Designing a helical minibinder for Csl4

A binder for this site on Csl4, an RNA exosome component from Schizosaccharomyces pombe, has to satisfy several kinds of chemistry at once. Hydrophobic side chains lie along strands next to arginines, while nearby loops present acidic groups and exposed backbone. Covering the greasy parts means taking water away from their polar neighbors, which then need new partners.

The target sequence is: MNLVLPGQVVARGAPNGEGTVKRGDYIISTRTGIFDPEKNSVTYPRKVEETAVLPNVGSIVLARVSRINARQATVNISVVDDVCTKDEFQGVIHVQDIRATEKNKVKVQNSFRPGDIVRALVISLGDGSSYFLTTARNDLGVIFAQSSETGEQMFPVDYQHMQTKSGYTEMRKCAKPILDE

The starting binder, 90 residues long with three helices, is: SKRLDELIEQASELAKEAVAVINALKANPDNKELGLFAKAEFSKIGQKFVDILEEEAELEEESEDLEDLDEEAIKKLSGYVKIYSEAGNN

Predicted complex (target, then binder):
Amino acid sequence: MNLVLPGQVVARGAPNGEGTVKRGDYIISTRTGIFDPEKNSVTYPRKVEETAVLPNVGSIVLARVSRINARQATVNISVVDDVCTKDEFQGVIHVQDIRATEKNKVKVQNSFRPGDIVRALVISLGDGSSYFLTTARNDLGVIFAQSSETGEQMFPVDYQHMQTKSGYTEMRKCAKPILDE
Amino acid sequence: SKRLDELIEQASELAKEAVAVINALKANPDNKELGLFAKAEFSKIGQKFVDILEEEAELEEESEDLEDLDEEAIKKLSGYVKIYSEAGNN
């Protein structure tokens, strides 16, 4: 079964078929589906373009931090309740929602950096442009980060520090692993 | 055209994002949560490439001088799509 993704090159030097486009010498899939090399086509056997999982209050999301300032982190949500979403959604984590304790000591720049991947909970549908999120639980927070100094992946060493394998340390609001059941 | 240059710049950034996503996945082969996120992001990057290609095709159709479309720009666009596709094969 030749499952392909949008943007994937599927062939060269031939006319394109249904569900593909030709650009230069490349035949490129325009959708998720099954590639048929006889027709240079990508088709899906059922009505699937309606995978419309939306964030809702109480949803657990995975998102990438796009920008930060002193008051909040802005994130782009791509996973909702363990489902990859078709669309990207914007979320905001306000500084008061980063940790449950010691809220007066929390700084956004010591919790998140652009490029970090975070696990968060939706607490409000927001203001029409952004969902409001919290990381004020031990199992919420950064699940992936790279050092801004070395580019190396970091690993949590406690709830507010991550460290590279080479020993370089940065502050983050770390998520504890989700326990197996 | 000016819009075509913007599309090429967007494609360049998408290619960089795709490589970064795959590198993170390769560094964490057993992390199912990161794998799920990487799949979601990579698919969305791919859709954005498709949207760019569709818009470029519309620009070509609106042009009265199709023979003189910026072939070098089209080559750059195709190159960025190839980077994305090769990253996905890893």
């Amino acid at each position: 079964m030749n499952l392909v993704l949008p943007g994937q090159v599927v062939a060269r030097g031939a006319p394109n078929g249904e569900g593909t486009v030709k650009r230069g010498d490349y035949i490129i899939s325009t959708r998720t589906g099954i590639f048929d090399p006889e027709k240079n086509s990508v088709t899906y056997p059922r009505k699937v373009e309606e995978t419309a999982v939306l964030p809702n209050v109480g949803s657990i999301v995975l998102a990438r931090v796009s920008r930060i300032n002193a008051r909040q982190a802005t994130v782009n949500i791509s996973v909702v309740d363990d489902v990859c979403t078709k669309d990207e959604f914007q979320g905001v984590i306000h500084v008061q929602d980063i940790r449950a304790t010691e809220k007066n000591k929390v700084k956004v720049q010591n919790s998140f950096r652009p490029g970090d991947i975070v696990r968060a909970l939706v607490i409000s549908l927001g203001d029409g442009s952004s969902y409001f999120l919290t990381t004020a639980r031990n199992d919420l927070g950064v699940i992936f980060a790279q050092s801004s100094e070395t580019g190396e992946q970091m690993f949590p060493v406690d709830y507010q520090h991550m460290q590279t394998k080479s020993g370089y340390t940065e502050m983050r609001k770390c998520a504890k692993p989700i326990l197996d059941e | 055209s000016k819009r075509l240059d913007e599309l090429i710049e967007q494609a360049s950034e998408l290619a960089k994002e795709a490589v970064a996503v795959i590198n993170a996945l390769k560094a964490n082969p057993d992390n199912k949560e990161l794998g799920l996120f990487a799949k979601a992001e990579f698919s969305k990057i791919g859709q954005k490439f498709v949207d760019i290609l569709e818009e470029e095709a519309e620009l070509e159709e609106e042009s009265e001088d199709l023979e003189d479309l910026d072939e070098e720009a089209i080559k750059k666009l195709s190159g960025y799509v190839k980077i994305y596709s090769e990253a996905g094969n890893n």

Every structure and outcome here is a computed prediction, and none is a measurement.

In the starting model, helix 2 supplies most of the contacts. Binder F37 rests among target L62, A63, R64, S78 and I117, while binder E33 and E41 form salt bridges with target R119 and R64, respectively. The far end of helix 2 joins helix 3 in covering a second patch, around target P6, R23, Y26 and I28. Each design makes one or two replacements in the working design, meaning the best so far, and is compared with it.

The first design is K44Q, in helix 2. The binder's lysine lies against target S78, D87 and E88 and hydrogen bonds to target T85, including its backbone. The result is superior by the score and becomes the working design. Glutamine keeps the bond to the T85 backbone and adds one to target S78. Despite the acids nearby, this spot may suit a shorter, neutral amide that can both donate and accept hydrogen bonds.

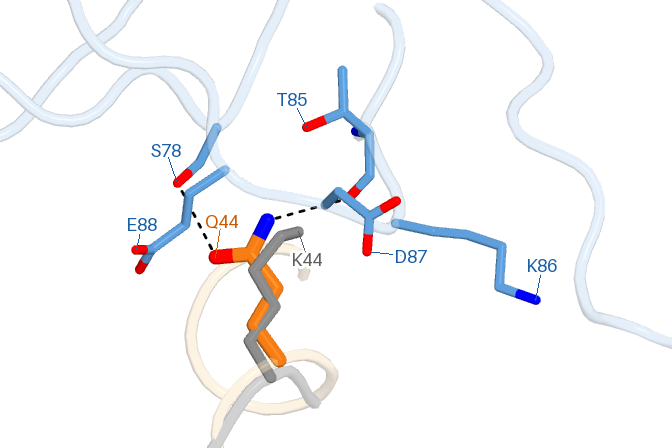
Binder K44Q with the old side chain in gray, the new one in orange, and target S78, T85, K86, D87 and E88 in blue. Dashes in these pictures mark polar contacts in a single prediction; the description keeps to bonds found in a majority of the models.

E55A replaces a helix 2 glutamate that has no lasting contact with the target. By the score this design is inferior, and it is set aside. Alanine makes no steady contact either, but the binder shifts. Its E17 gains a salt bridge with target R64, while its N28 and Q44 lose hydrogen bonds to target Q153 and the T85 backbone. Contacts at position 55 do not explain the shift.

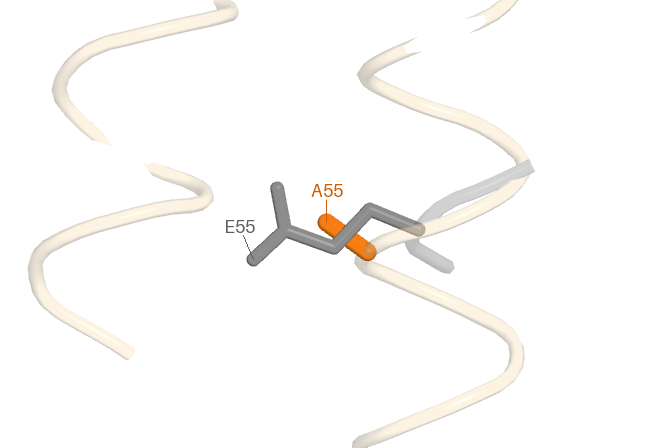
Binder E55A, with no target residue near enough to draw.

L53E+K82Y changes a helix 2 leucine that leans on target R23 and I28, and a helix 3 lysine that lies against target Y26. The pair scores about level with the working design and is not kept. In a shifted pose, binder E53 meets target T32 and Y44, and binder Y82 only grazes target M1. Binder V50 leaves target P6 and T30, and binder E56 loses its salt bridge to target R23. New hydrogen bonds from binder S43 to target V48 and E50 may offset those losses.

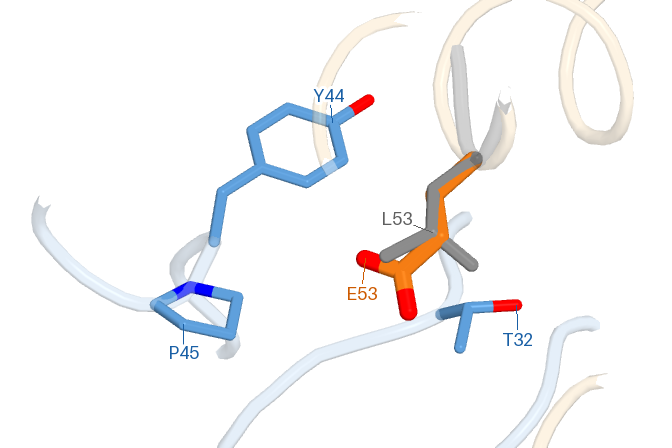
Binder L53E, with the old binder overlaid on the new pose, beside target T32, Y44 and P45.

N89Q lengthens an amide at the end of helix 3, where asparagine just brushes target Q8. This design is slightly superior by the score, so the replacement is carried forward. Glutamine finds no regular partner on the target, which leaves the small gain unexplained.

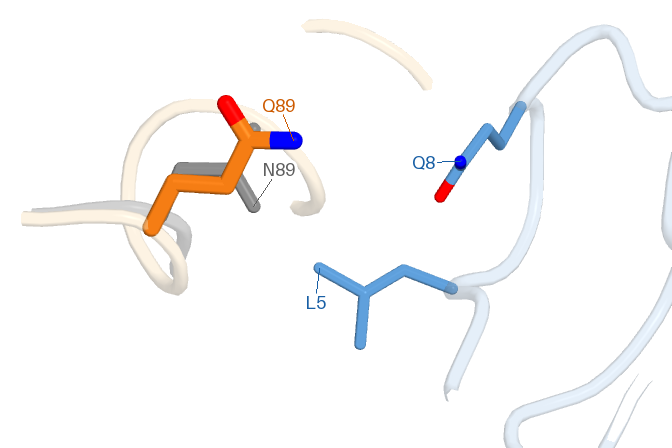
Binder N89Q near target L5 and Q8.

E60G+Y80E replaces a helix 2 glutamate that pairs with target R23 and a helix 3 tyrosine with no steady target contact. It is far inferior by the score and is dropped. Neither new residue holds on to the target, the pose moves, and binder E41 and E56 lose their salt bridges to target R64 and R23. Glycine tends to loosen helices, and losing an aromatic ring could disturb the binder's own packing, but the two effects cannot be separated here.

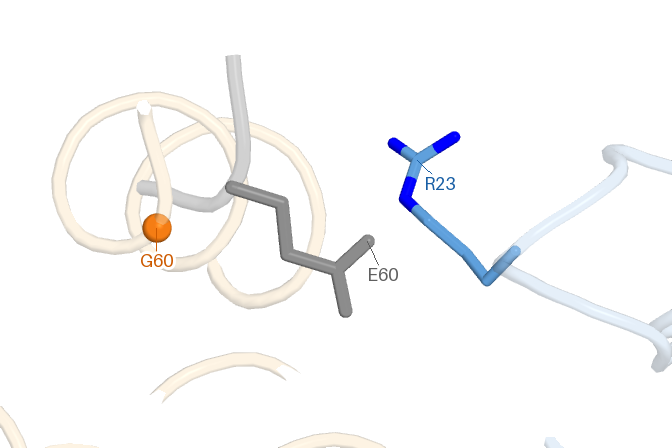
Binder E60G beside target R23.

In L36K, the outgoing helix 2 leucine sits against target V79, D82 and C84. The score rates the design slightly superior, and it takes over as the working design. Lysine keeps those contacts and adds both a salt bridge with target D82 and a hydrogen bond to its backbone. Its hydrocarbon stem probably does the leucine's job, while its charged tip suits the acidic edge of the patch.

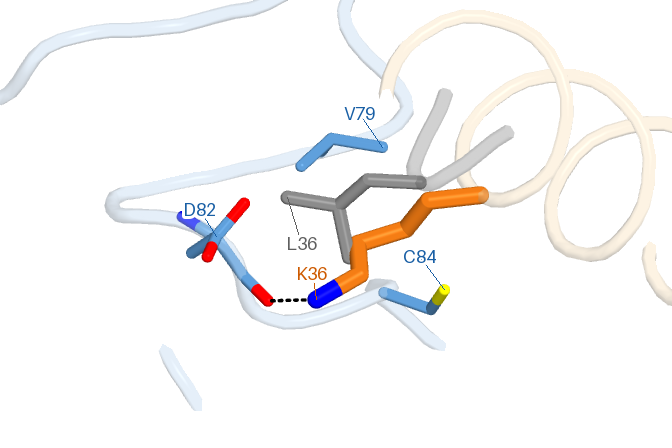
Binder L36K with target V79, D82 and C84.

K82E reverses a charge on helix 3, where the lysine has no persistent target contact in the current model. The score is essentially unchanged, so lysine stays. Glutamate does form a salt bridge with target R12 and a hydrogen bond with target Y26. Such bonds compete with water at a protein's surface, which may be why they bring no predicted benefit.

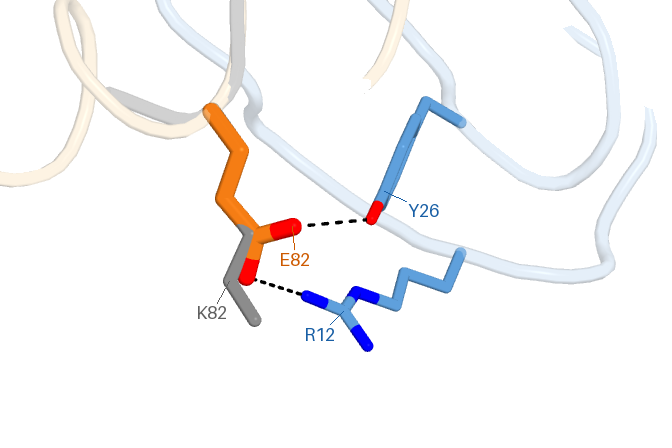
Binder K82E with target R12 and Y26.

S78L acts on the binder's own S78, a helix 3 serine that currently touches target Y26. Slightly superior by the score, this replacement joins the working design. Leucine reaches both Y26 and R23 on the target. The larger nonpolar side chain plausibly covers more of the tyrosine ring and the arginine's carbon chain.

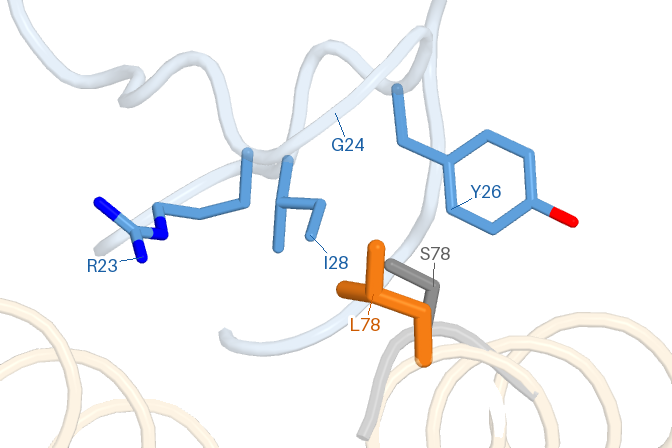
Binder S78L with target R23, G24, Y26 and I28.

E56L puts leucine in place of a helix 2 glutamate that forms a salt bridge with target R23. The design is inferior by the score and is not retained. Leucine makes no stable target contact. Binder E71 picks up R23 instead, but binder F42 and V50 lose their packing against target L5 and P6, and binder Q44 loses a hydrogen bond to target T85. The cost may come from these wider changes as well as the missing charge.

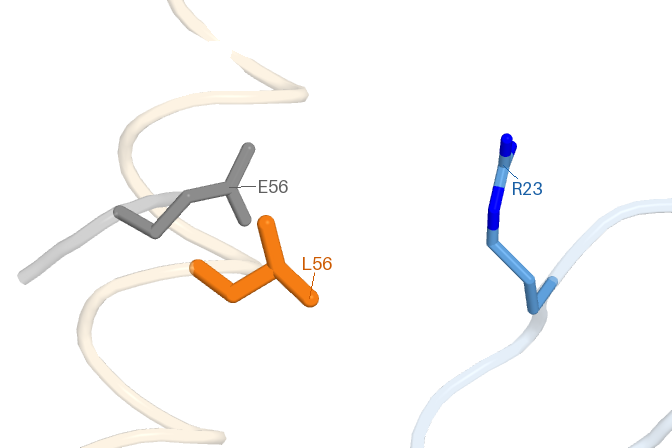
Binder E56L beside target R23.

A15N+E41I alters a helix 1 alanine with no regular target contact and the helix 2 glutamate paired with target R64. By the score it is far inferior, and the working design stands. The prediction gives no reliable placement of the binder, so there are no new contacts to read. Isoleucine may leave R64 without a countercharge, or asparagine may destabilize helix 1. Neither replacement is tested alone.

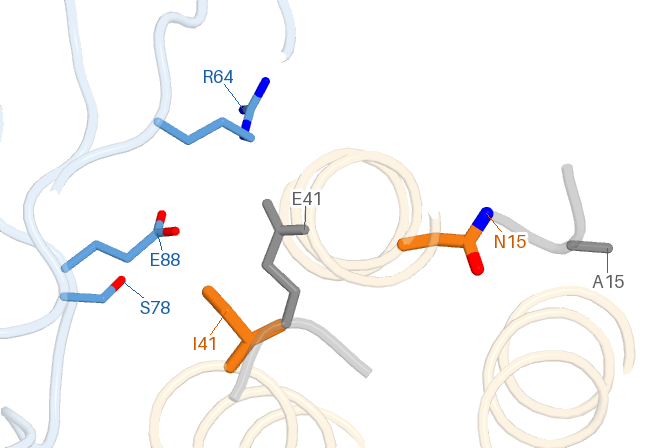
Binder E41I and A15N, with target R64, S78 and E88.

A24Q+A38L enlarges two binder alanines. A24, in helix 1, touches target F144, while A38, in helix 2, has no steady target partner. This design is superior by the score, and both replacements are carried forward. Glutamine stays against F144 and hydrogen bonds to target R64, leucine lightly contacts target R64 and I117, and binder E41 now packs against R64 as well as pairing with it. A snugger surround for that arginine is a likely reason, though the credit belongs to the pair.

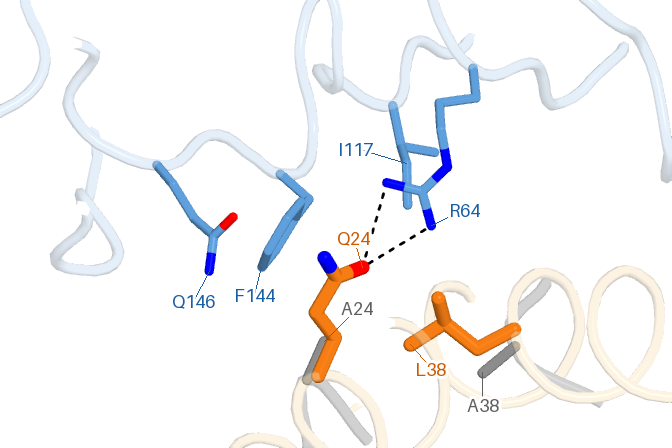
Binder A24Q and A38L, with target R64, I117, F144 and Q146.

E60Y returns to binder E60 and its salt bridge with target R23. The design roughly ties on the score and is not adopted. Tyrosine has no sustained target contact, while binder S43 gains packing against target L5 and the backbone of binder L53 bonds to R23. The bridge from position 60 thus looks dispensable, and its loss alone is unlikely to account for the large drop with E60G+Y80E.

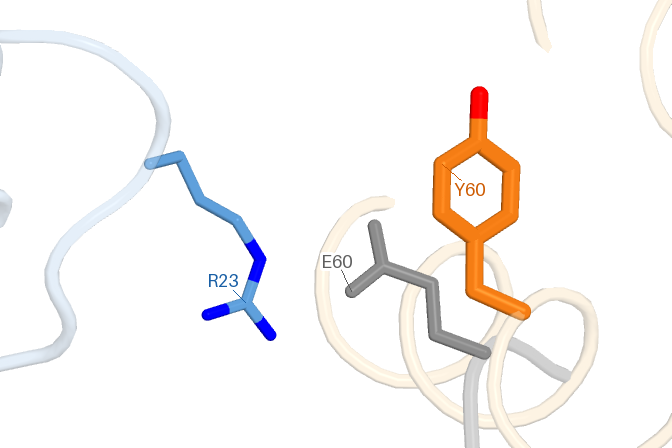
Binder E60Y beside target R23.

Y84H swaps one ring for another on helix 3. The tyrosine hydrogen bonds to the backbone of target P6 and lies over target G7. Histidine proves inferior by the score, so tyrosine remains. The bond to P6 survives, but the G7 packing goes, as do the contacts of binder L78 with target R23 and binder V81 with target I28. A new salt bridge between binder K32 and target E181 does not make up the difference. Glycine leaves its backbone open, and the larger ring probably covers it better.

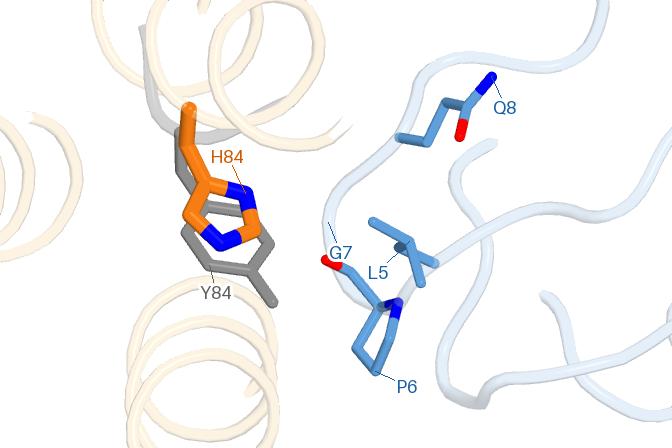
Binder Y84H with target L5, P6, G7 and Q8.

E56M+S85T replaces a helix 2 glutamate paired with target R23, along with a helix 3 serine that touches target Q8 and V9 and bonds to the V9 backbone. The outcome is slightly inferior by the score, and neither is kept. Methionine lies against R23 without a salt bridge, and threonine contacts target G7 and Q8 without the backbone bond. Each trades a polar interaction for packing, and either could be responsible.

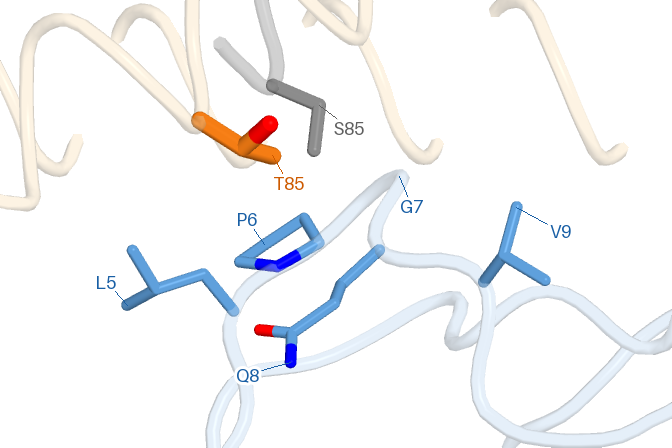
Binder S85T with target L5, P6, G7, Q8 and V9.

V50L enlarges a helix 2 valine nestled against target P6 and T30. The score hardly moves, and valine is retained. Leucine keeps those contacts and also reaches target G7. Meanwhile binder L53 leaves target I28, and target R23 exchanges its salt bridges with binder E56 and E60 for one with binder E54. The gains and losses appear to cancel, and R23 seems able to accept different acidic partners.

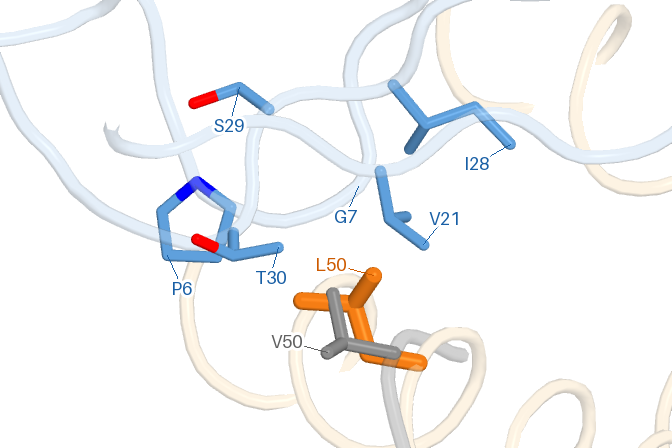
Binder V50L with target P6, G7, V21, I28, S29 and T30.

The best design overall carries A24Q+L36K+A38L+K44Q+S78L+N89Q. It is far superior to the start by the score, and its interface is predicted with confidence.

Its sequence is: SKRLDELIEQASELAKEAVAVINQLKANPDNKELGKFLKAEFSQIGQKFVDILEEEAELEEESEDLEDLDEEAIKKLLGYVKIYSEAGQN

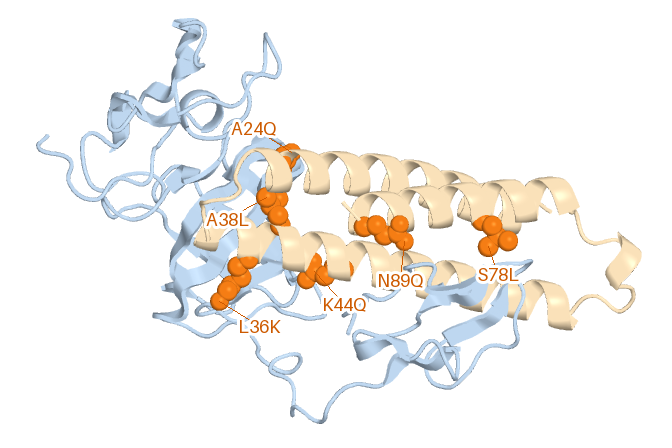
The whole final complex, with the target in pale blue, the binder in pale orange, and side chains that differ from the start as orange spheres.

The predictions favor a binder with a hydrophobic center and a rim of matched polar groups. Binder F37 and L34 cover the patch formed by target L62, I117 and F144, though neither is varied here. Beside them, target R64 is best served by the combination of an acid at binder position 41, glutamine at 24 and leucine at 38. Along the target's acidic loop, the models prefer lysine at binder position 36, where it reaches target D82, but a neutral amide at 44, where it bonds to target S78 and T85.

On the second patch, the predictions favor leucine at binder position 78 against target R23 and Y26, tyrosine at 84 over target P6 and G7, and glutamate at 56 near R23. Serine at binder position 85 supplies a backbone hydrogen bond, and position 50 accepts valine or leucine. The changes to avoid are a smaller ring at 84, a nonpolar side chain at 56, alanine at 55, and above all the pairs A15N+E41I and E60G+Y80E. Added salt bridges do not always pay, and the predictions most often favor side chains that keep an existing contact while reaching a suitable partner next to it.